# A Minibinder Against an ImmA/IrrE Family Metallo-Endopeptidase, Change by Change

The target is an ImmA/IrrE family metallo-endopeptidase from Paenibacillus, possibly a single domain of it.

Target sequence: MQEVDELVKDLVKNHGTNDPFMIADQKNIQIIYEPLGTVFGYFHTYKRIPFIHLNNLLDDYLLRYVCAHELGHAIKHRHVNTPFLKRSTLFSVDKIEREAHEFAVHLLTNGFSPEIGESLSSFLCRHGVPKEMSRYY

Starting minibinder sequence: MRVIIDLYVDPERRGIVSMNLTRALVAVLAKGTGLAKAITELHIIVPEELPPPDEPNITIVATVEPDDPDLAERVRQQIQQIADDVAAQ

Co-folded model of the target and the binder:
């Protein structure tokens, strides 16, 4: 928690944005859009070049979250190629996927707090975080 | 239940094998049919520095649900076959 907050804070400061697409571009991470069926996206490296693959069937709201999730892998888990599966169970998600979710949630909400009287779910949704991901906040 | 597949690929081919393996496994997961429905998480671990020759240089970790050893073994065999096919290319 505290460690991911510091990472995200430094990242946003260095890149001038919390937009995962802009950060990926500035880091020379290649973004590939393709049909991926039940896979939301995945990250891999080839010849030391990082690639983020995004399922082009997803709407823009979910694409932004998936991009943030894969960016987390590109920064924290470069040695692991990890598809983000639609069918993943949130309670059995291993540490690598949990860290990517924590990264995505903290990146997208960086610099903001819930308004007085606002539910956590409402706050997260308006920042592009699906409500089932609130546990990673 | 986790299954682990350790690979000992030619170090000079590790990059291309890991990429092709990732693409092959993602294609199976994307279809979401047969045994792939049981896979809820998958990691392909490619250590940045090459390990000693007597240690695996690519490791696949898959989480299989439900916890059924026979199902998990069938999933492991399918992944092993895909990995063998990719490494033979």
């Amino acid at each position: 928690m505290q460690e991911v907050d510091e990472l995200v804070k430094d990242l946003v400061k260095n890149h001038g944005t919390n937009d995962p697409f802009m950060i990926a571009d500035q880091k020379n991470i290649q973004i590939i859009y393709e049909p991926l069926g039940t896979v939301f996206g995945y990250f891999h490296t080839y010849k030391r070049i990082p690639f983020i693959h995004l399922n082009n069937l997803l709407d823009d709201y979910l694409l932004r979250y998936v991009c943030a999730h894969e960016l987390g892998h590109a920064i924290k888990h470069r040695h692991v190629n990890t598809p983000f599966l639609k069918r993943s169970t949130l309670f059995s998600v291993d540490k690598i996927e949990r860290e990517a979710h924590e990264f995505a949630v903290h990146l997208l909400t960086n610099g903001f707090s819930p308004e007085i009287g606002e539910s956590l779910s409402s706050f997260l949704c308006r920042h592009g975080v699906p409500k089932e991901m609130s546990r990673y906040y | 239940m986790r299954v682990i597949i350790d690979l000992y690929v030619d170090p000079e081919r590790r990059g291309i094998v890991s990429m092709n393996l990732t693409r092959a496994l993602v294609a199976v997961l994307a279809k979401g049919t047969g045994l792939a429905k049981a896979i809820t998480e998958l990691h392909i671990i490619v250590p940045e520095e090459l390990p000693p020759p007597d240690e695996p240089n690519i490791t696949i970790v898959a989480t299989v649900e439900p916890d059924d050893p026979d199902l998990a073994e069938r999933v492991r065999q399918q992944i092993q076959q895909i990995a063998d096919d990719v490494a033979a290319q």

All structures and binding outcomes described here were computed; nothing was measured.

## The helix near Tyr46

The first variant carried Ile16Ala, on the binder's first helix. Once it was adopted, the binder was predicted to bind the target about as before, so the starting design stayed the running best. Ile16 had rested against the target's Tyr46, and the much smaller alanine kept only a slight contact there. A salt bridge between the binder's Arg2 and the target's Asp94 also disappeared from the model. Since neither loss came with a predicted penalty, the greasy contact from position 16 probably contributed little.

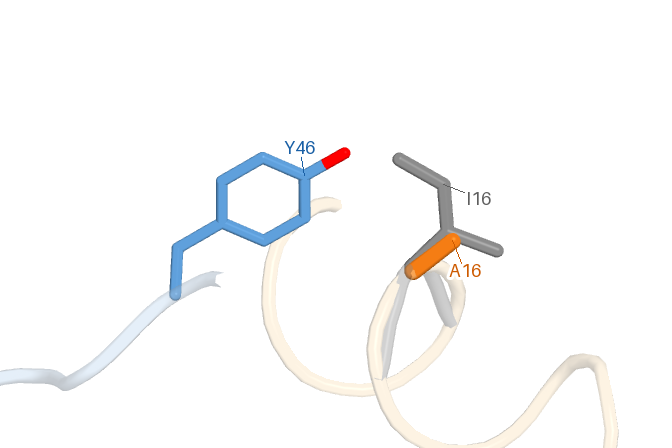
Close-up of Ile16Ala beside the target's Tyr46, with the old side chain in gray, the new one in orange and the target in blue. These views use one predicted model apiece and draw its polar contacts as dashes; only those that persist from model to model count as bonds in the text.

Next came Ser18Pro, two residues further along the same helix. The variant was scored, and the computed verdict was inconsequential; the starting design remained the running best. Ser18 sat at the margin of the interface, with no more than a light contact to the target's Asn81, and proline had much the same. Proline is often poorly tolerated inside helices, yet no cost was predicted here. With so little contact before or after, there was probably little binding to gain or lose at this position.

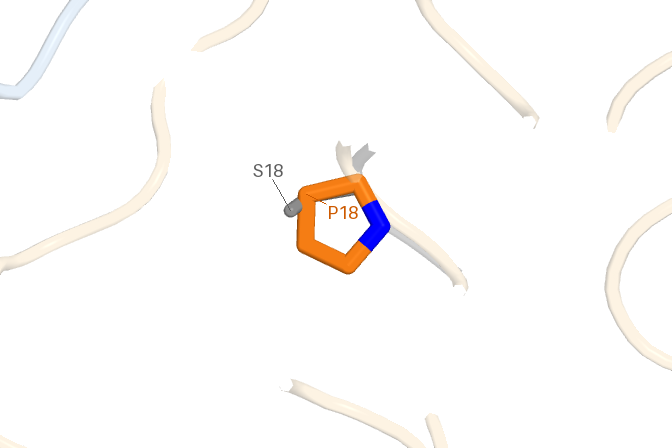
Close-up of Ser18Pro, where no target residue lies near enough to be drawn.

The third variant was Gly15Asp, again on the first helix. Modelled in complex with the target, it was seemingly a stronger binder than the running best, and it took over that role. Glycine has no side chain, and Gly15 had made only a glancing contact with the target's Tyr46. Asp15 rested firmly against that tyrosine, while the neighboring Ile16 gave up its own contact with it. Further down the helix, the backbone of Ala30 gained a hydrogen bond to the target's Thr38. A likely reason for the improvement is simply that position 15 now had a side chain to offer Tyr46.

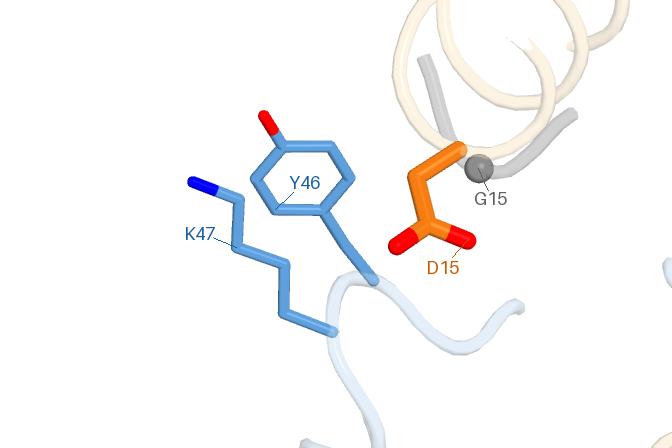
Close-up of Gly15Asp, with the target's Tyr46 and Lys47 drawn.

## The strand and the loop leading into it

His43Arg moved attention to the binder's second strand. Once this change was adopted, the binder was predicted to bind the target more loosely, so the Gly15Asp design remained the running best. His43 had nestled against the target's Val80, Asp94 and Ile96 and formed hydrogen bonds with Thr82 and Asp94. Arg43 kept the contacts with Val80 and Ile96 and made a salt bridge with Asp94, but lost the bond to Thr82. Nearby, the binder's Thr40 and Glu41 came away from the target's Phe91 and Val93. The opposite charges of Arg43 and Asp94 evidently did not make up for the other changes, though the contacts alone don't show which one mattered most.

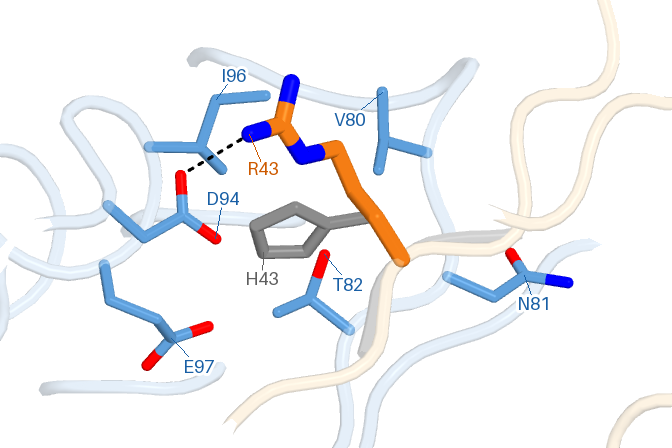
Close-up of His43Arg among the target's Val80, Asn81, Thr82, Asp94, Ile96 and Glu97.

Ile39Gln altered the loop just before that strand. The variant was scored, and the predicted verdict was detrimental; it was not carried forward. In the running best, the backbone of Ile39 formed a hydrogen bond with the target's Arg87. With glutamine in place, position 39 had no lasting contact with the target at all, and Thr40 and Glu41 again lost their hold on Phe91 and Val93. Swapping a greasy side chain for a polar one may have unsettled the way this loop sat against the target.

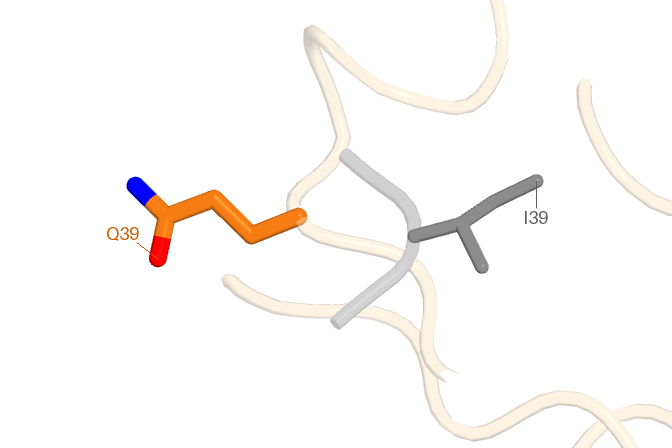
Close-up of Ile39Gln, with the old binder laid onto the new pose and no target residue near enough to be drawn.

The same position was then given a different side chain, Ile39Val. Modelled in complex with the target, this variant was seemingly no different as a binder, and the running best stood. Val39 only grazed the target's Leu85 and Arg87, and the backbone bond from position 39 was gone. The backbone of the binder's Lys37 picked up a hydrogen bond to Arg87, while that of Ala36 lost one. Leu29 on the helix also let go of the target's Pro83. Valine is nearly as greasy as isoleucine, which may be why this substitution was tolerated when glutamine was not.

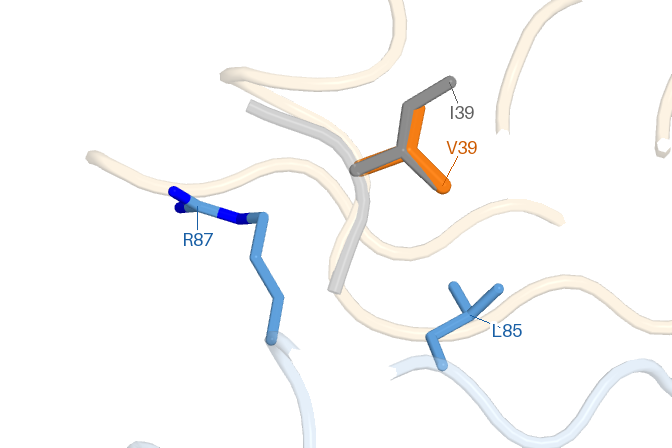
Close-up of Ile39Val near the target's Leu85 and Arg87.

## Between helix and loop

Thr22His returned to the first helix, at a position facing the target's Tyr42 and Asn81. Once this variant was adopted, the binder was predicted to bind the target far more loosely, and the running best was kept. Thr22 had lain against Tyr42 and formed a hydrogen bond with Asn81. His22 kept a bond to Asn81 but leaned on the target's His44 instead of Tyr42, and the backbone of Ala30 lost its hydrogen bond to Thr38. A plausible reading is that the histidine ring was too bulky for a place that suited a small threonine.

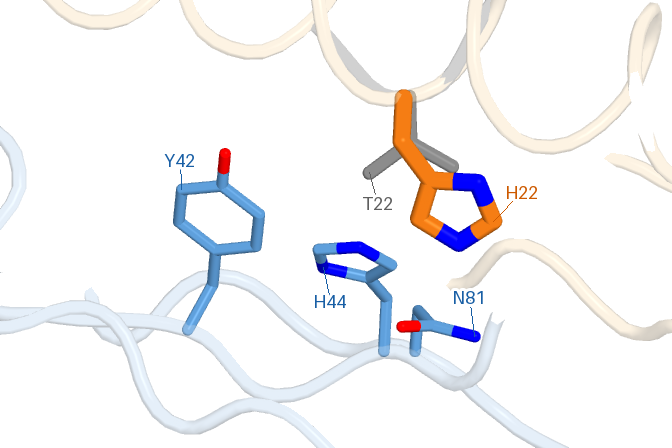
Close-up of Thr22His with the target's Tyr42, His44 and Asn81.

Lys37Arg was a change in the loop between helix and strand. The computed verdict on this variant was inconsequential, and the running best did not change. Both side chains are long and positively charged, and both made only passing contact with the target's Arg87. Preserving the charge at a lightly used position probably explains why so little happened.

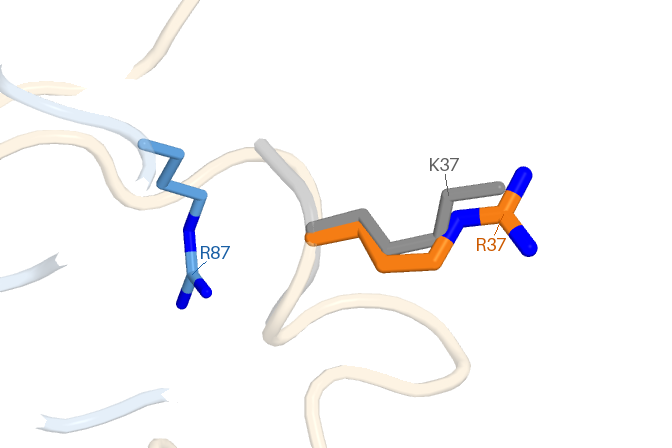
Close-up of Lys37Arg beside the target's Arg87.

Leu29Phe tested a ring near the end of the first helix. Modelled in complex with the target, this variant was seemingly a weaker binder, and it was set aside. Leu29 had rested against the target's Pro83 and Leu85, with its backbone bonded to Thr38. Phe29 kept the backbone bond and the contact with Leu85 but lost Pro83. Elsewhere, backbone bonds from Ala30 to Thr38 and from Ile39 to Arg87 vanished, and Thr40 left Phe91, although Ile16 and Met19 gained contacts with Tyr46 and His44. The larger aromatic side chain may have fitted less well than leucine. Losing Pro83 is not a sufficient explanation, because Ile39Val had cost Leu29 the same contact without a predicted penalty.

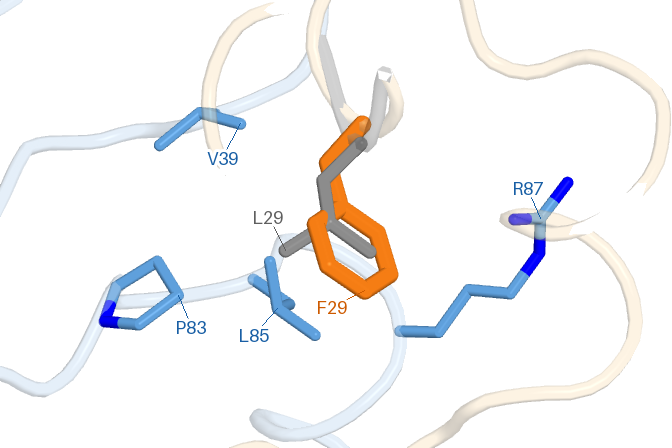
Close-up of Leu29Phe with the target's Val39, Pro83, Leu85 and Arg87.

Ile39Arg brought a third replacement to loop position 39. Once it was adopted, the binder was predicted to bind far more loosely, so the running best again stayed put. Arg39 did reach the target, lying against Arg87 and using its side chain to form a hydrogen bond with that residue's backbone. Meanwhile Thr40 lost Phe91, Glu41 traded Val93 for a hydrogen bond to Ser92, and His43 lost its bond to Thr82. Placing one positive charge beside another, the target's Arg87, was probably unfavorable.

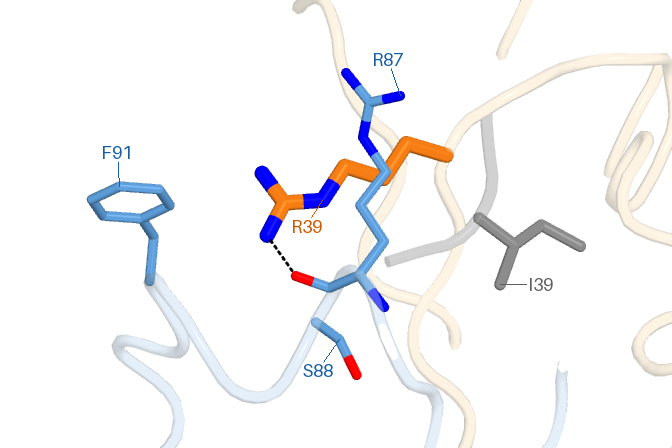
Close-up of Ile39Arg with the target's Arg87, Ser88 and Phe91.

## The strand alongside Asp94

His43Phe revisited the strand position where arginine had been tried. The variant was scored, and the expected effect on binding was inconsequential, leaving the running best in place. Phe43 gave up the histidine's hydrogen bonds to Thr82 and Asp94 but spread over more of the target, touching Val80, Thr82, Asp94, Ile96 and Glu97. The broader contact of the ring may have offset the lost hydrogen bonds.

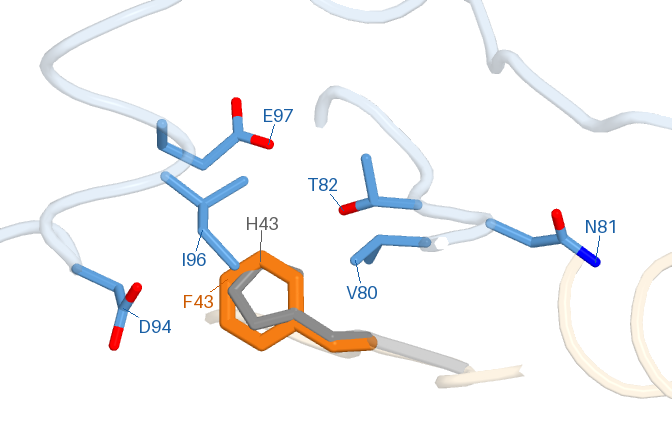
Close-up of His43Phe with the target's Val80, Asn81, Thr82, Asp94, Ile96 and Glu97.

Glu41Gln changed a neighboring strand residue. Modelled in complex with the target, this variant was seemingly a stronger binder, and it became the new running best, now carrying both Gly15Asp and Glu41Gln. Glu41 had lain against Val93, Asp94 and Glu97, with its negative charge close to that of Asp94. Gln41 stayed against Val93 and Asp94, and its side chain formed a hydrogen bond with Asp94's backbone. Glutamine is close to glutamate in size but uncharged, so the gain probably came from relieving repulsion between like charges.

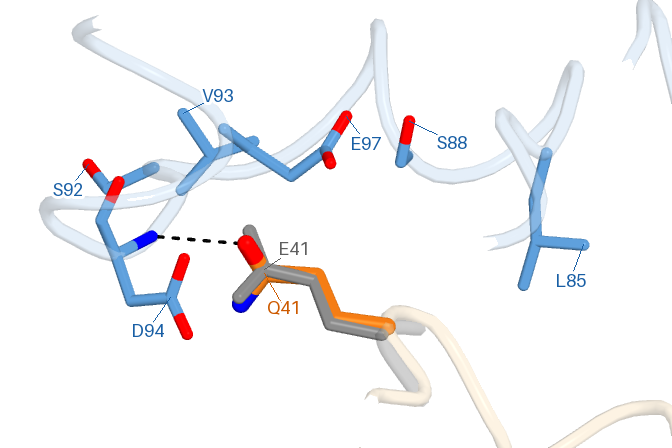
Close-up of Glu41Gln with the target's Leu85, Ser88, Ser92, Val93, Asp94 and Glu97.

## The strand and its far end

Pro47Leu altered the loop residue just after the strand. Once this variant was adopted, the binder was predicted to bind the target far more loosely, and it was not carried forward. At position 47 itself almost nothing changed: proline and leucine each made only a faint contact with the target's His79. The differences lay further off. Thr40 and Glu65 lost the target's Phe91, and Gln41 lost its hydrogen bond to Asp94's backbone, while Thr40's backbone gained one to Ser88. The local contacts do not explain so large a predicted drop.

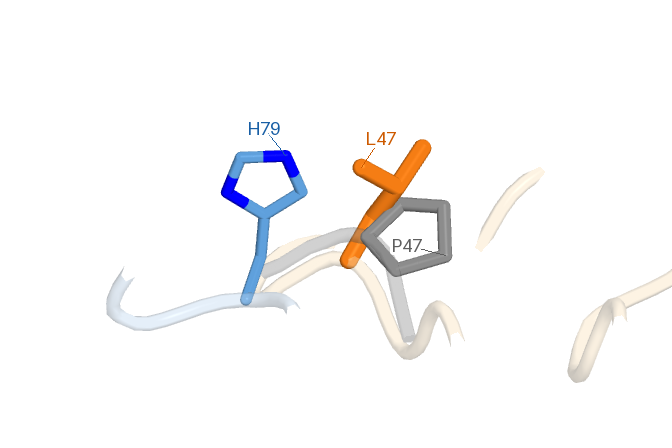
Close-up of Pro47Leu beside the target's His79.

Leu42Lys placed a charge in the middle of the strand. The computed verdict was strongly detrimental, and the running best was unchanged. Leu42 had rested against the target's Pro83, and Lys42 still did, but Leu29 on the helix lost its own contact with that proline. A positively charged side chain is poorly suited to a greasy contact like this one, which probably accounts for much of the loss.

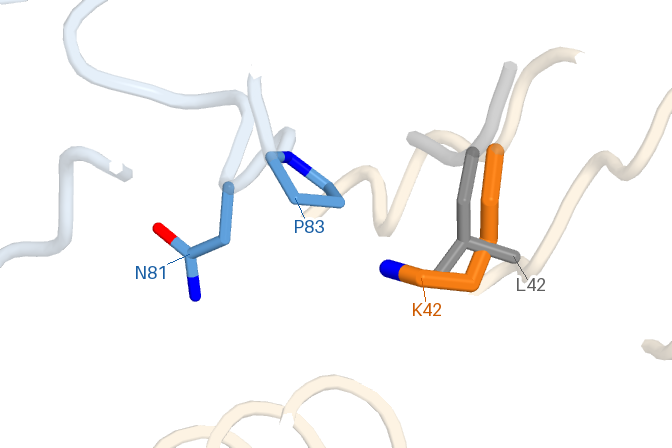
Close-up of Leu42Lys with the target's Asn81 and Pro83.

Thr40Asp changed the first residue of the strand. Modelled in complex with the target, this variant was seemingly a weaker binder, so the running best held its place. Thr40 had sat against the target's Phe91. Asp40 left that ring and only brushed Leu85, Arg87 and Ser88. Ala36's backbone bond to Arg87 was lost, as were Gln41's contact with Val93 and its bond to Asp94's backbone. A charged aspartate was probably a poorer partner for Phe91 than threonine, and its closeness to the positive Arg87 did not compensate.

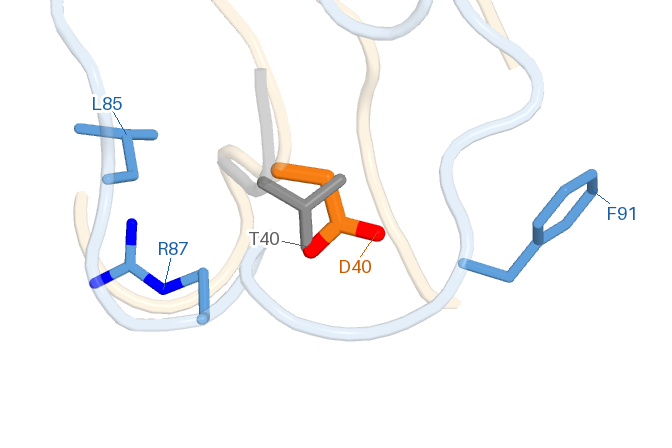
Close-up of Thr40Asp with the target's Leu85, Arg87 and Phe91.

His43Tyr was a further substitution at strand position 43. Once it was adopted, the binder was predicted to bind the target more loosely, and the running best was retained. Tyr43 still lay against Val80, Thr82, Asp94 and Ile96 and kept a hydrogen bond to Asp94, but it lost the one to Thr82 and the contact with Glu97. Ile44 gained a contact with Asn81. Phenylalanine had also lacked the Thr82 bond without a predicted penalty, so the contacts leave this result only partly explained.

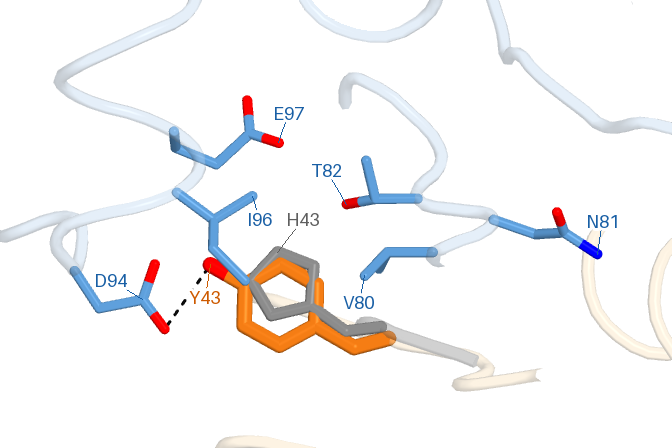
Close-up of His43Tyr with the target's Val80, Asn81, Thr82, Asp94, Ile96 and Glu97.

## The final design

The best design overall was the running best carrying Gly15Asp and Glu41Gln, which was predicted to bind far better than the starting design.

Final minibinder sequence: MRVIIDLYVDPERRDIVSMNLTRALVAVLAKGTGLAKAITQLHIIVPEELPPPDEPNITIVATVEPDDPDLAERVRQQIQQIADDVAAQ

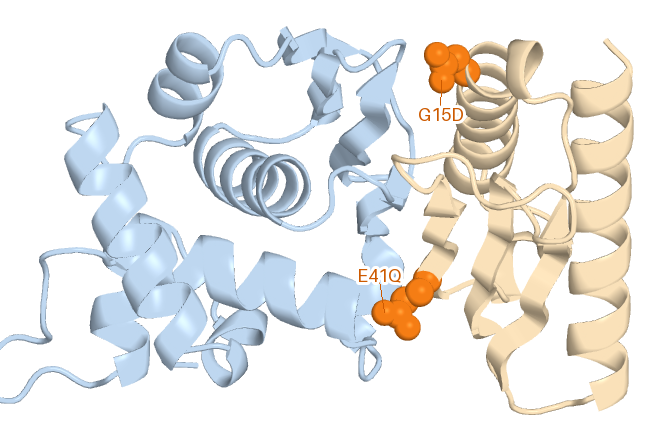
The whole final complex, with the target in pale blue, the binder in pale orange and the side chains that differ from the start shown as orange spheres.

## What this target wants from a binder

The predictions favor a binder that lays one helix and one strand against the target, joined by a loop near Arg87. On the helix, they favor a side chain at position 15 that can reach Tyr46, and aspartate did this well. Position 22 favors a small residue such as threonine against Tyr42 and Asn81, rather than histidine. Position 29 favors leucine over phenylalanine near Pro83 and Leu85. Positions 16 and 18 appear forgiving, at least toward the single change tried at each.

In the loop, position 39 favors a greasy, branched side chain: isoleucine and valine scored alike, glutamine worse and arginine far worse. Position 37 accepts either lysine or arginine.

On the strand, position 40 favors threonine against Phe91, and position 42 favors greasy leucine against Pro83. Position 41 favors a neutral, polar glutamine beside the negative Asp94. Position 43 is subtler. Histidine and phenylalanine scored about the same, while arginine and tyrosine scored worse, so neither an opposite charge nor an aromatic ring is enough by itself. Proline at position 47 is best left alone, although the contacts don't say why.

What to avoid follows from this: negative charge close to Asp94, positive charge against Arg87 or Pro83, and bulk where the helix sits close to the target. One broader pattern deserves attention. Every variant in which Thr40 lost Phe91 was predicted to bind less well. Several contacts shifted together in those variants, so this is a clue rather than a proven cause, but keeping that contact looks prudent.